# Fitting a minibinder to a streptococcal accessory protein

The surface covered by this minibinder lay across several helices and neighbouring loops of a putative bacteriocin transport accessory protein from Streptococcus. It mixed hydrophobic patches with charged side chains and exposed backbone. The binder laid its first helix along one side, added contacts from two more helices, and ran its tail along the target's loops.

Target sequence: MSLTVIMLAACGHSTSQSQENLEAEQVEIYKEAVADLQEISLDQAIDKIANSENFILYLGRPTCDYCNIFVPKLAQAYQDKSVTIYYVDSDKADEQTFNDFTSHFKIKTVPNFSYYADNQQIDSLVKGSESSVEEIKAFIDRYGVKD

Starting binder sequence: QPPRLTPLQRRHLEVILRRLATGERSKRARRPYTPEERARMAEFRRRLRAALDAGDDEAAEAALALLLGGEPVDPNQ

A model of the two together, with the target as the first chain:
């Protein structure tokens, strides 16, 4: 990811370079953990809600420590399921659009794992990053389009 | 019952533990950790490290449940 180590050694400080290297590694393994989700833009998620589509949305970002604790559990819960779960990366979202979306649906924190139907947020995984794999599985089983 | 941590999940948690050991929030975070958040992260790290070293998946899941809350969407929180 970032290779700008050249900065120097001026701070040559292993903490600064180690933080960047570790953060880049965190981003890469996060991408692997969410790879089976269907990533969409925030605008696309808004359009799906406006069109009364029924779907589960994970809202989060690779630079969020709580999200990084959540997504391994999500990946395990989602393993072997034939449902589509959508993912919006809030780091890629337009800031004003993101603020309007989260204010409208009263989303206070990420990770957020919610079910949308009838133009509404019907349910959310209340415990967020504290949710167990079993609680995430149950949420997916309840609201996911199955086979 | 099969092992609860997959290889991907274990690898991901190992990366998270190394990053959190710096004691700093991600550079892309909207604010630094509060002292309370830092304390919770430190306790989480200790327990998860111990659980992973012991191969104790139940303890690992219990450690993962210690982190109540989430990252605020409002940068002023």
């Amino acid at each position: 990811m970032s290779l700008t180590v050249i900065m120097l050694a001026a701070c040559g400080h292993s903490t600064s370079q180690s933080q960047e290297n570790l953060e880049a590694e965190q981003v890469e393994i996060y991408k692997e953990a969410v790879a089976d989700l269907q990533e969409i833009s925030l605008d696309q998620a808004i359009d799906k809600i406006a069109n009364s589509e029924n779907f589960i949305l994970y809202l989060g970002r690779p630079t969020c420590d709580y999200c990084n604790i959540f997504v391994p559990k999500l990946a395990q819960a989602y393993q072997d399921k034939s449902v589509t779960i959508y993912y919006v990366d809030s780091d890629k979202a337009d800031e004003q659009t993101f603020n309007d979306f989260t204010s409208h649906f009263k989303i206070k924190t990420v990770p957020n794992f919610s079910y949308y139907a009838d133009n509404q947020q019907i349910d959310s995984l209340v415990k967020g990053s504290e949710s167990s794999v079993e609680e995430i599985k149950a949420f997916i089983d309840r609201y996911g389009v199955k086979d | 019952q099969p092992p609860r941590l997959t290889p991907l999940q274990r690898r991901h948690l190992e990366v998270i533990l190394r990053r959190l050991a710096t004691g700093e929030r991600s550079k892309r975070a909207r604010r630094p950790y509060t002292p309370e958040e830092r304390a919770r992260m430190a306790e989480f790290r200790r327990r998860l490290r111990a659980a992973l070293d012991a191969g104790d998946d139940e303890a690992a899941e219990a450690a993962l449940a210690l982190l109540l809350g989430g990252e605020p969407v409002d940068p002023n929180q």

All structures and binding effects here came from computation, not measurement. Each candidate carried one replacement in the binder and was compared with the current lead, the best design up to that point.

## 1. F44G

F44G, in the second helix, was predicted to bind worse and was dropped. Phe44 had rested against the target's Ile69, and with glycine the complex could not be modelled reliably. Removing the ring probably cost hydrophobic contact, and glycine may also have loosened the helix.

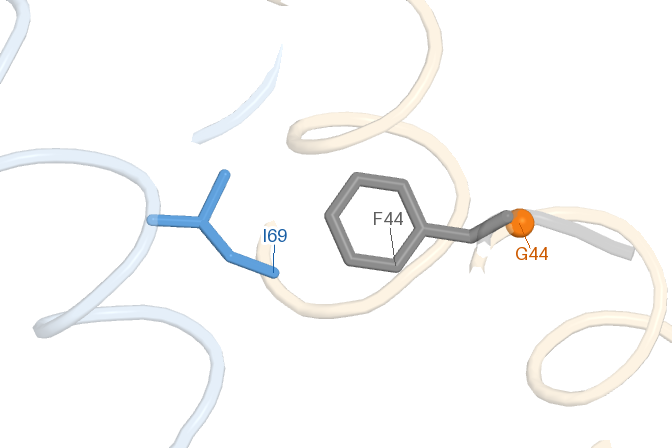
F44G, overlaid on the earlier pose beside target Ile69, with the old side chain gray, the new residue orange and the target blue. Throughout, dashed lines are the polar contacts of just the one model drawn; the text goes by what most predictions agree on, which may be fewer bonds.

## 2. G70D

In the binder's tail, G70D was computed to be unfavorable, so the current lead stood. Gly70 had only grazed the target's Tyr66, Thr109 and Val110, and the aspartate candidate had no dependable placement. Perhaps this spot needed glycine's small size or backbone freedom.

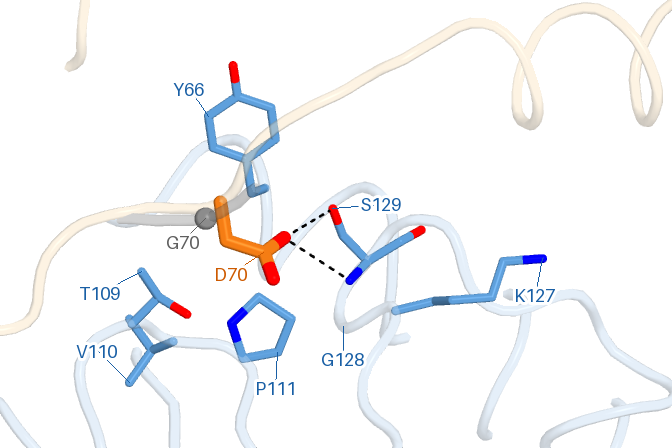
G70D among target residues including Tyr66, Thr109 and Val110.

## 3. V15A

Predicted binding hardly changed with V15A, in the first helix, and valine stayed. Val15 had touched the target's Glu25, Gln26 and Ile29, whereas alanine reached only Glu25. The binder's Arg11 also lost contact with target Ile29. Apparently this packing contributed little.

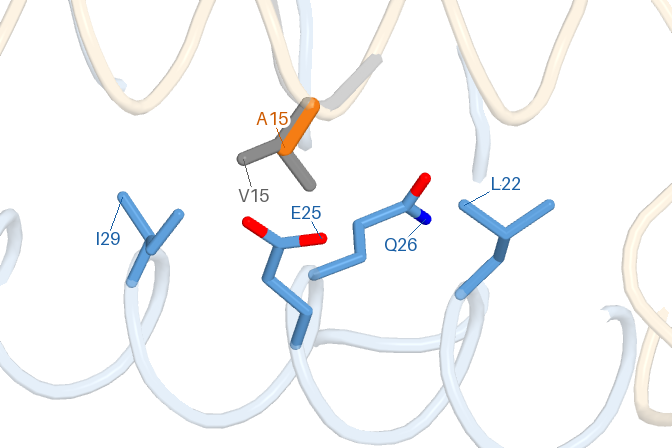
V15A with target Leu22, Glu25, Gln26 and Ile29.

## 4. L20K

The first-helix candidate L20K was predicted to bind worse and was set aside. Leu20 had lain against the target's Asp65. Lysine might in principle have paired with that acid, but no trustworthy arrangement emerged, leaving the cause uncertain.

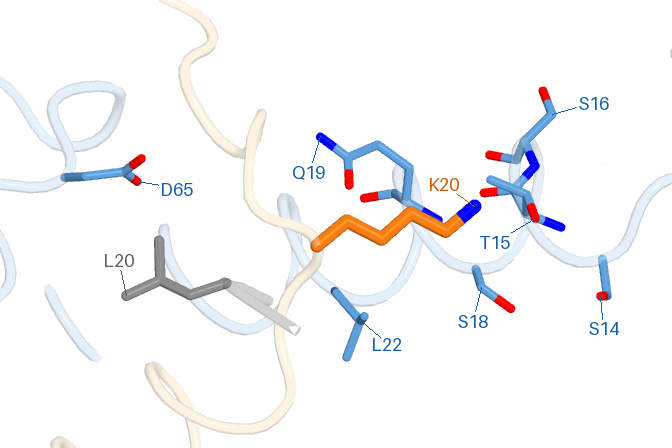
L20K, overlaid on the earlier pose, near target Gln19, Leu22 and Asp65.

## 5. I16L

I16L, also in the first helix, was predicted to bind better and became the current lead. Isoleucine had contacted the target's Asn68 and Ile69, while leucine here touched only Ile69, so the contacts did not explain the gain. Leucine's greater preference for helices may have helped.

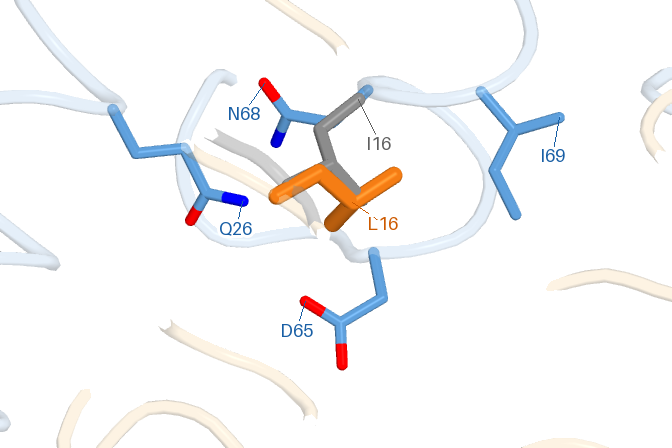
I16L with target Gln26, Asp65, Asn68 and Ile69.

## 6. A65D

In the third helix, A65D was computed to be favorable and was carried forward. Alanine had scarcely reached the target's Lys73 and Glu130. Aspartate formed a salt bridge with that lysine and leaned on target Ser132. The new charge pair plausibly supplied the benefit, although other contacts shifted too: the binder's Arg11 traded target Glu32 for Glu25.

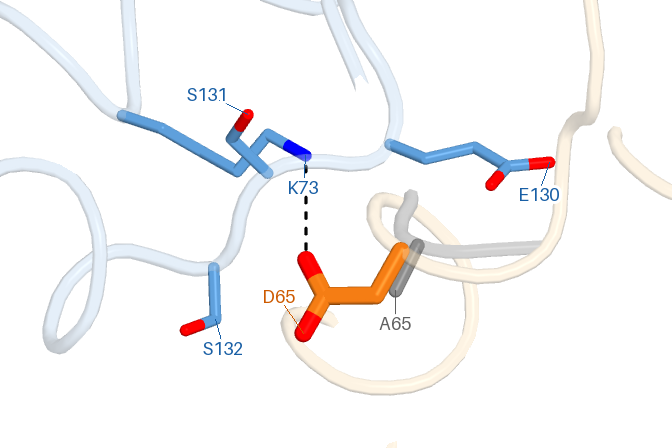
A65D with target Lys73, Glu130, Ser131 and Ser132.

## 7. L20H

Back in the first helix, L20H was predicted to bind far worse, and leucine remained. Where Leu20 had met the target's Asp65, the histidine candidate gave no reliable structure to inspect. Like lysine, histidine may have been too polar or poorly shaped for this position.

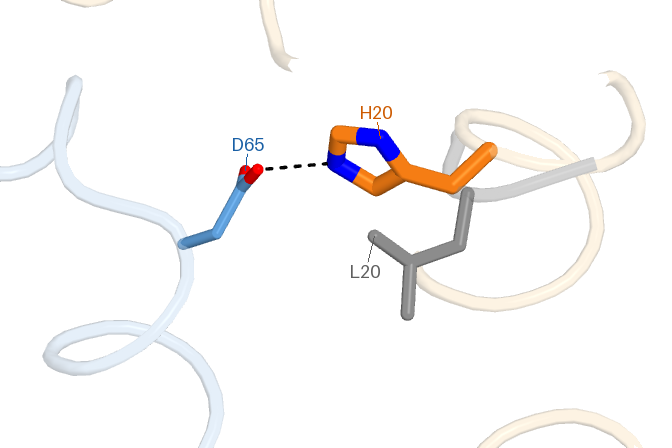
L20H beside target Asp65.

## 8. G69N

The tail replacement G69N was computed to be unfavorable and was not kept. Gly69 had made a backbone hydrogen bond to the target's Ser129. Asparagine still bonded there and added contacts with target Val126, Lys127 and Gly128. However, binder Glu71 lost its packing against target Val110, and binder Arg4 its hydrogen bond to target Gln76. Accommodating the side chain may have disturbed the wider fit.

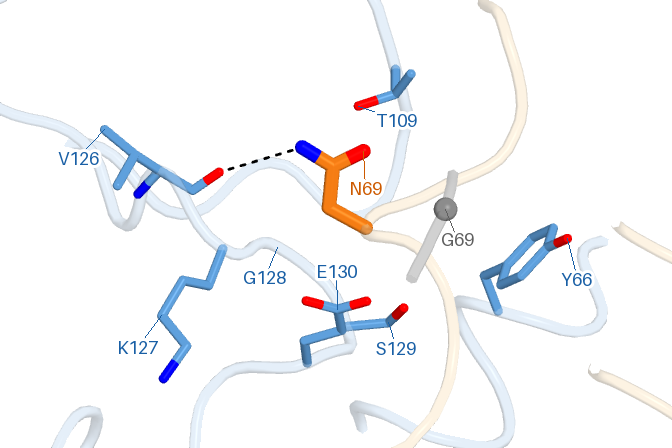
G69N with target Val126, Lys127, Gly128 and Ser129.

## 9. E71Y

Further along the tail, E71Y was predicted to bind much worse and was discarded. Glu71 had formed a salt bridge with the target's Arg61. Tyrosine kept the backbone hydrogen bond to target Val110 and lay against Arg61, Cys64 and Tyr66, but carried no negative charge. Aromatic contact seemingly could not substitute for the ion pair.

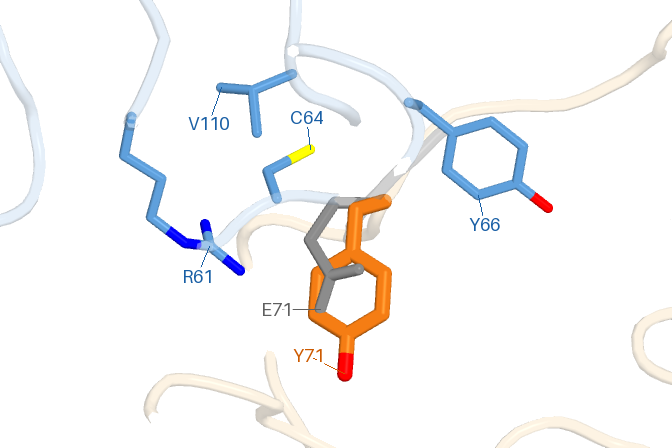
E71Y with target Arg61, Cys64, Tyr66 and Val110.

## 10. E61F

With E61F in the third helix, the candidate was predicted to bind better and took over as the current lead. Glu61 had only brushed the target's Gln76, whereas phenylalanine settled against Lys73, Gln76 and Val133. The ring probably buried more nonpolar surface. It also removed a negative charge that had sat near target Glu134 in the starting design.

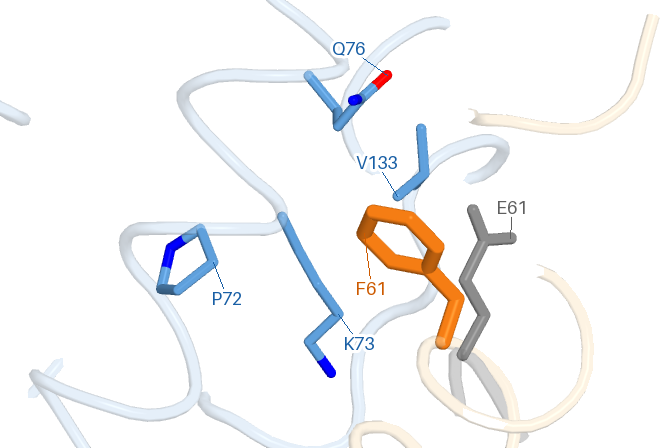
E61F with target Pro72, Lys73, Gln76 and Val133.

## 11. L20F

L20F was computed to be unfavorable, leaving the current lead unchanged. Phenylalanine kept leucine's contact with target Asp65 and added Ile69, but the binder's His12 and Thr22 lost touch with target Val71 and Gln19, respectively. Since charged, polar and aromatic replacements had all fallen short, this first-helix position seemed to favor leucine's particular shape.

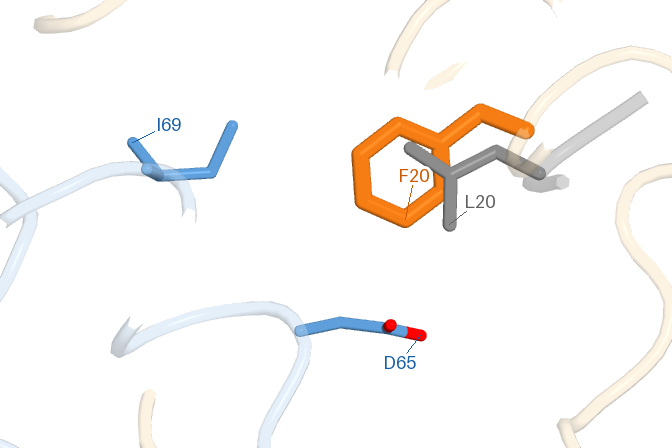
L20F beside target Asp65 and Ile69.

## 12. Q1H

At the binder's amino terminus, Q1H was computed to be roughly neutral and was not adopted. Neither glutamine nor histidine held a lasting contact with the target, which likely explained the indifference.

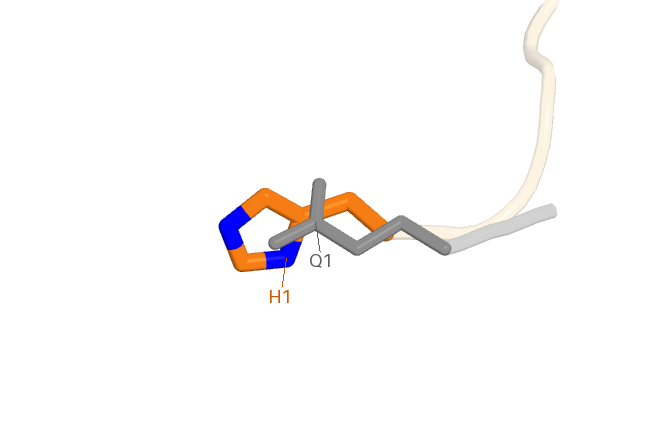
Q1H, with no target residue near enough to be drawn.

## 13. H12N

H12N, in the first helix, was predicted to bind worse, so histidine stayed. His12 had nestled among the target's Ile29, Tyr30, Val71 and Pro72 while hydrogen bonding to Asn68. Asparagine retained only the Ile29 contact. The ring appeared to do two jobs, filling space and supplying a polar partner, that the smaller amide could not match.

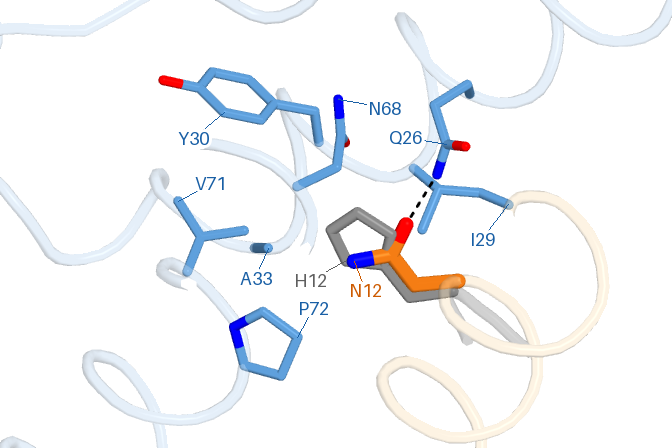
H12N with target Ile29, Tyr30, Asn68, Val71 and Pro72.

## 14. L16F

One helical turn along, L16F left predicted binding about the same, and leucine was retained. In the current lead, Leu16 touched the target's Asn68 and Ile69. Phenylalanine also reached target Asp65, while binder Thr22 lost contact with target Gln19. There seemed to be room for a ring, but no net reward for it.

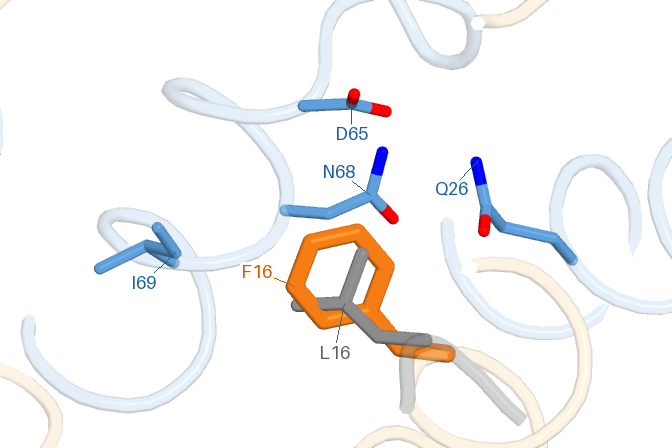
L16F with target Gln26, Asp65, Asn68 and Ile69.

## 15. L67P

Just beyond the third helix, L67P was computed to be favorable and joined the current lead. Leu67 had touched target Ile69 and made a backbone hydrogen bond to Ser129, whereas proline merely skimmed Glu130. Its binder neighbours gained, however: Leu68 met target Tyr66, and the backbones of Leu68 and Gly69 bonded to target Glu130. Proline's rigidity may have set the loop in a useful shape, outweighing contacts lost here and at binder Arg19 and Thr22.

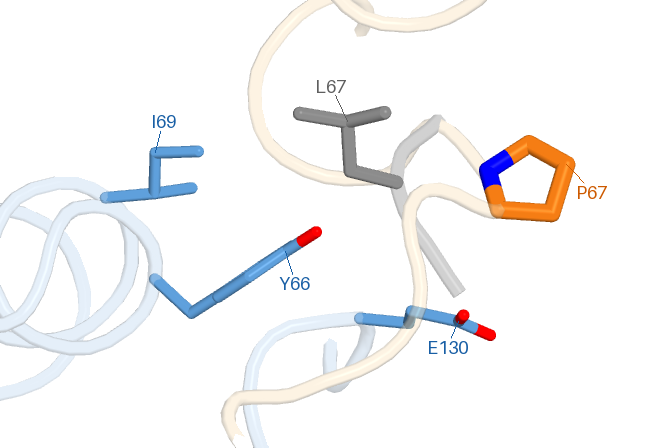
L67P with target Tyr66, Ile69 and Glu130.

## 16. L13E

The first-helix replacement L13E was predicted to bind worse and was left out. Leu13 had pressed against the target's Pro72, which glutamate hardly reached, and binder His12 lost contact with target Tyr30 and Val71. A charged group probably suited this nonpolar patch poorly.

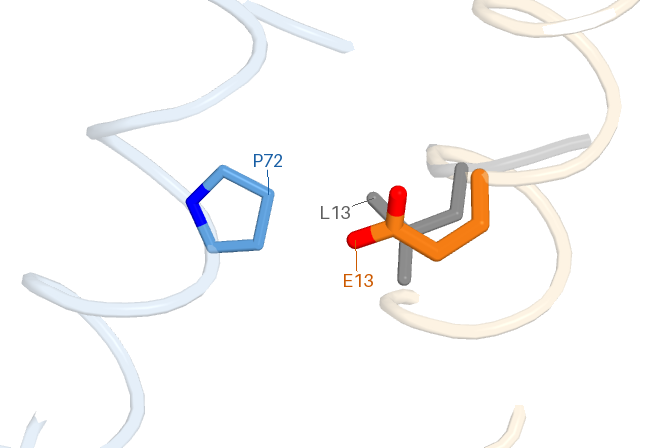
L13E beside target Pro72.

## What the predictions favored

The best design overall combined I16L, E61F, A65D and L67P. It was predicted to bind far better than the start, with a confidently modelled interface.

Final binder sequence: QPPRLTPLQRRHLEVLLRRLATGERSKRARRPYTPEERARMAEFRRRLRAALDAGDDEAAFAALDLPLGGEPVDPNQ

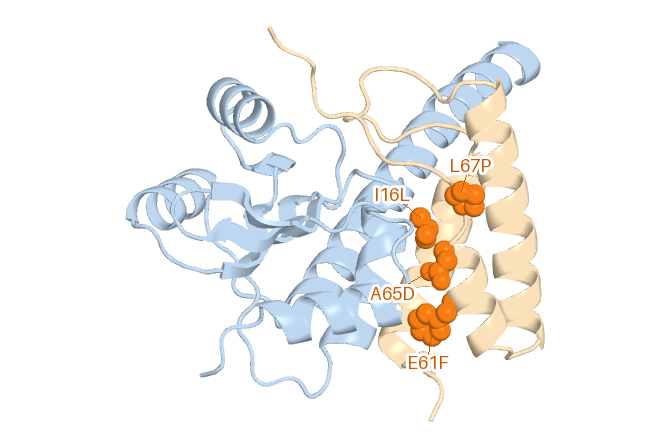
The final complex, with the target pale blue, the binder pale orange and the side chains that differ from the start as orange spheres.

Along the binder's first helix, the predictions favored histidine at 12, to pack between target helices and bond to target Asn68, and leucine at 13 and 20. Position 16 accepted leucine or phenylalanine against target Ile69, a residue also covered by the binder's Phe44. Binder positions 1 and 15 tolerated the replacements tried.

In the third helix, the preferred pair was an aromatic ring at 61 and an acid at 65, both engaging target Lys73. The tail did best with proline at 67, glycines at 69 and 70, and glutamate at 71 facing target Arg61, while its backbone hydrogen bonded along the target's loops.

The changes to avoid, by these predictions, were adding charge at binder positions 13 or 20, placing a ring at 20, removing the rings at 12 or 44, putting larger residues in place of the tail glycines, and giving up the acid at 71.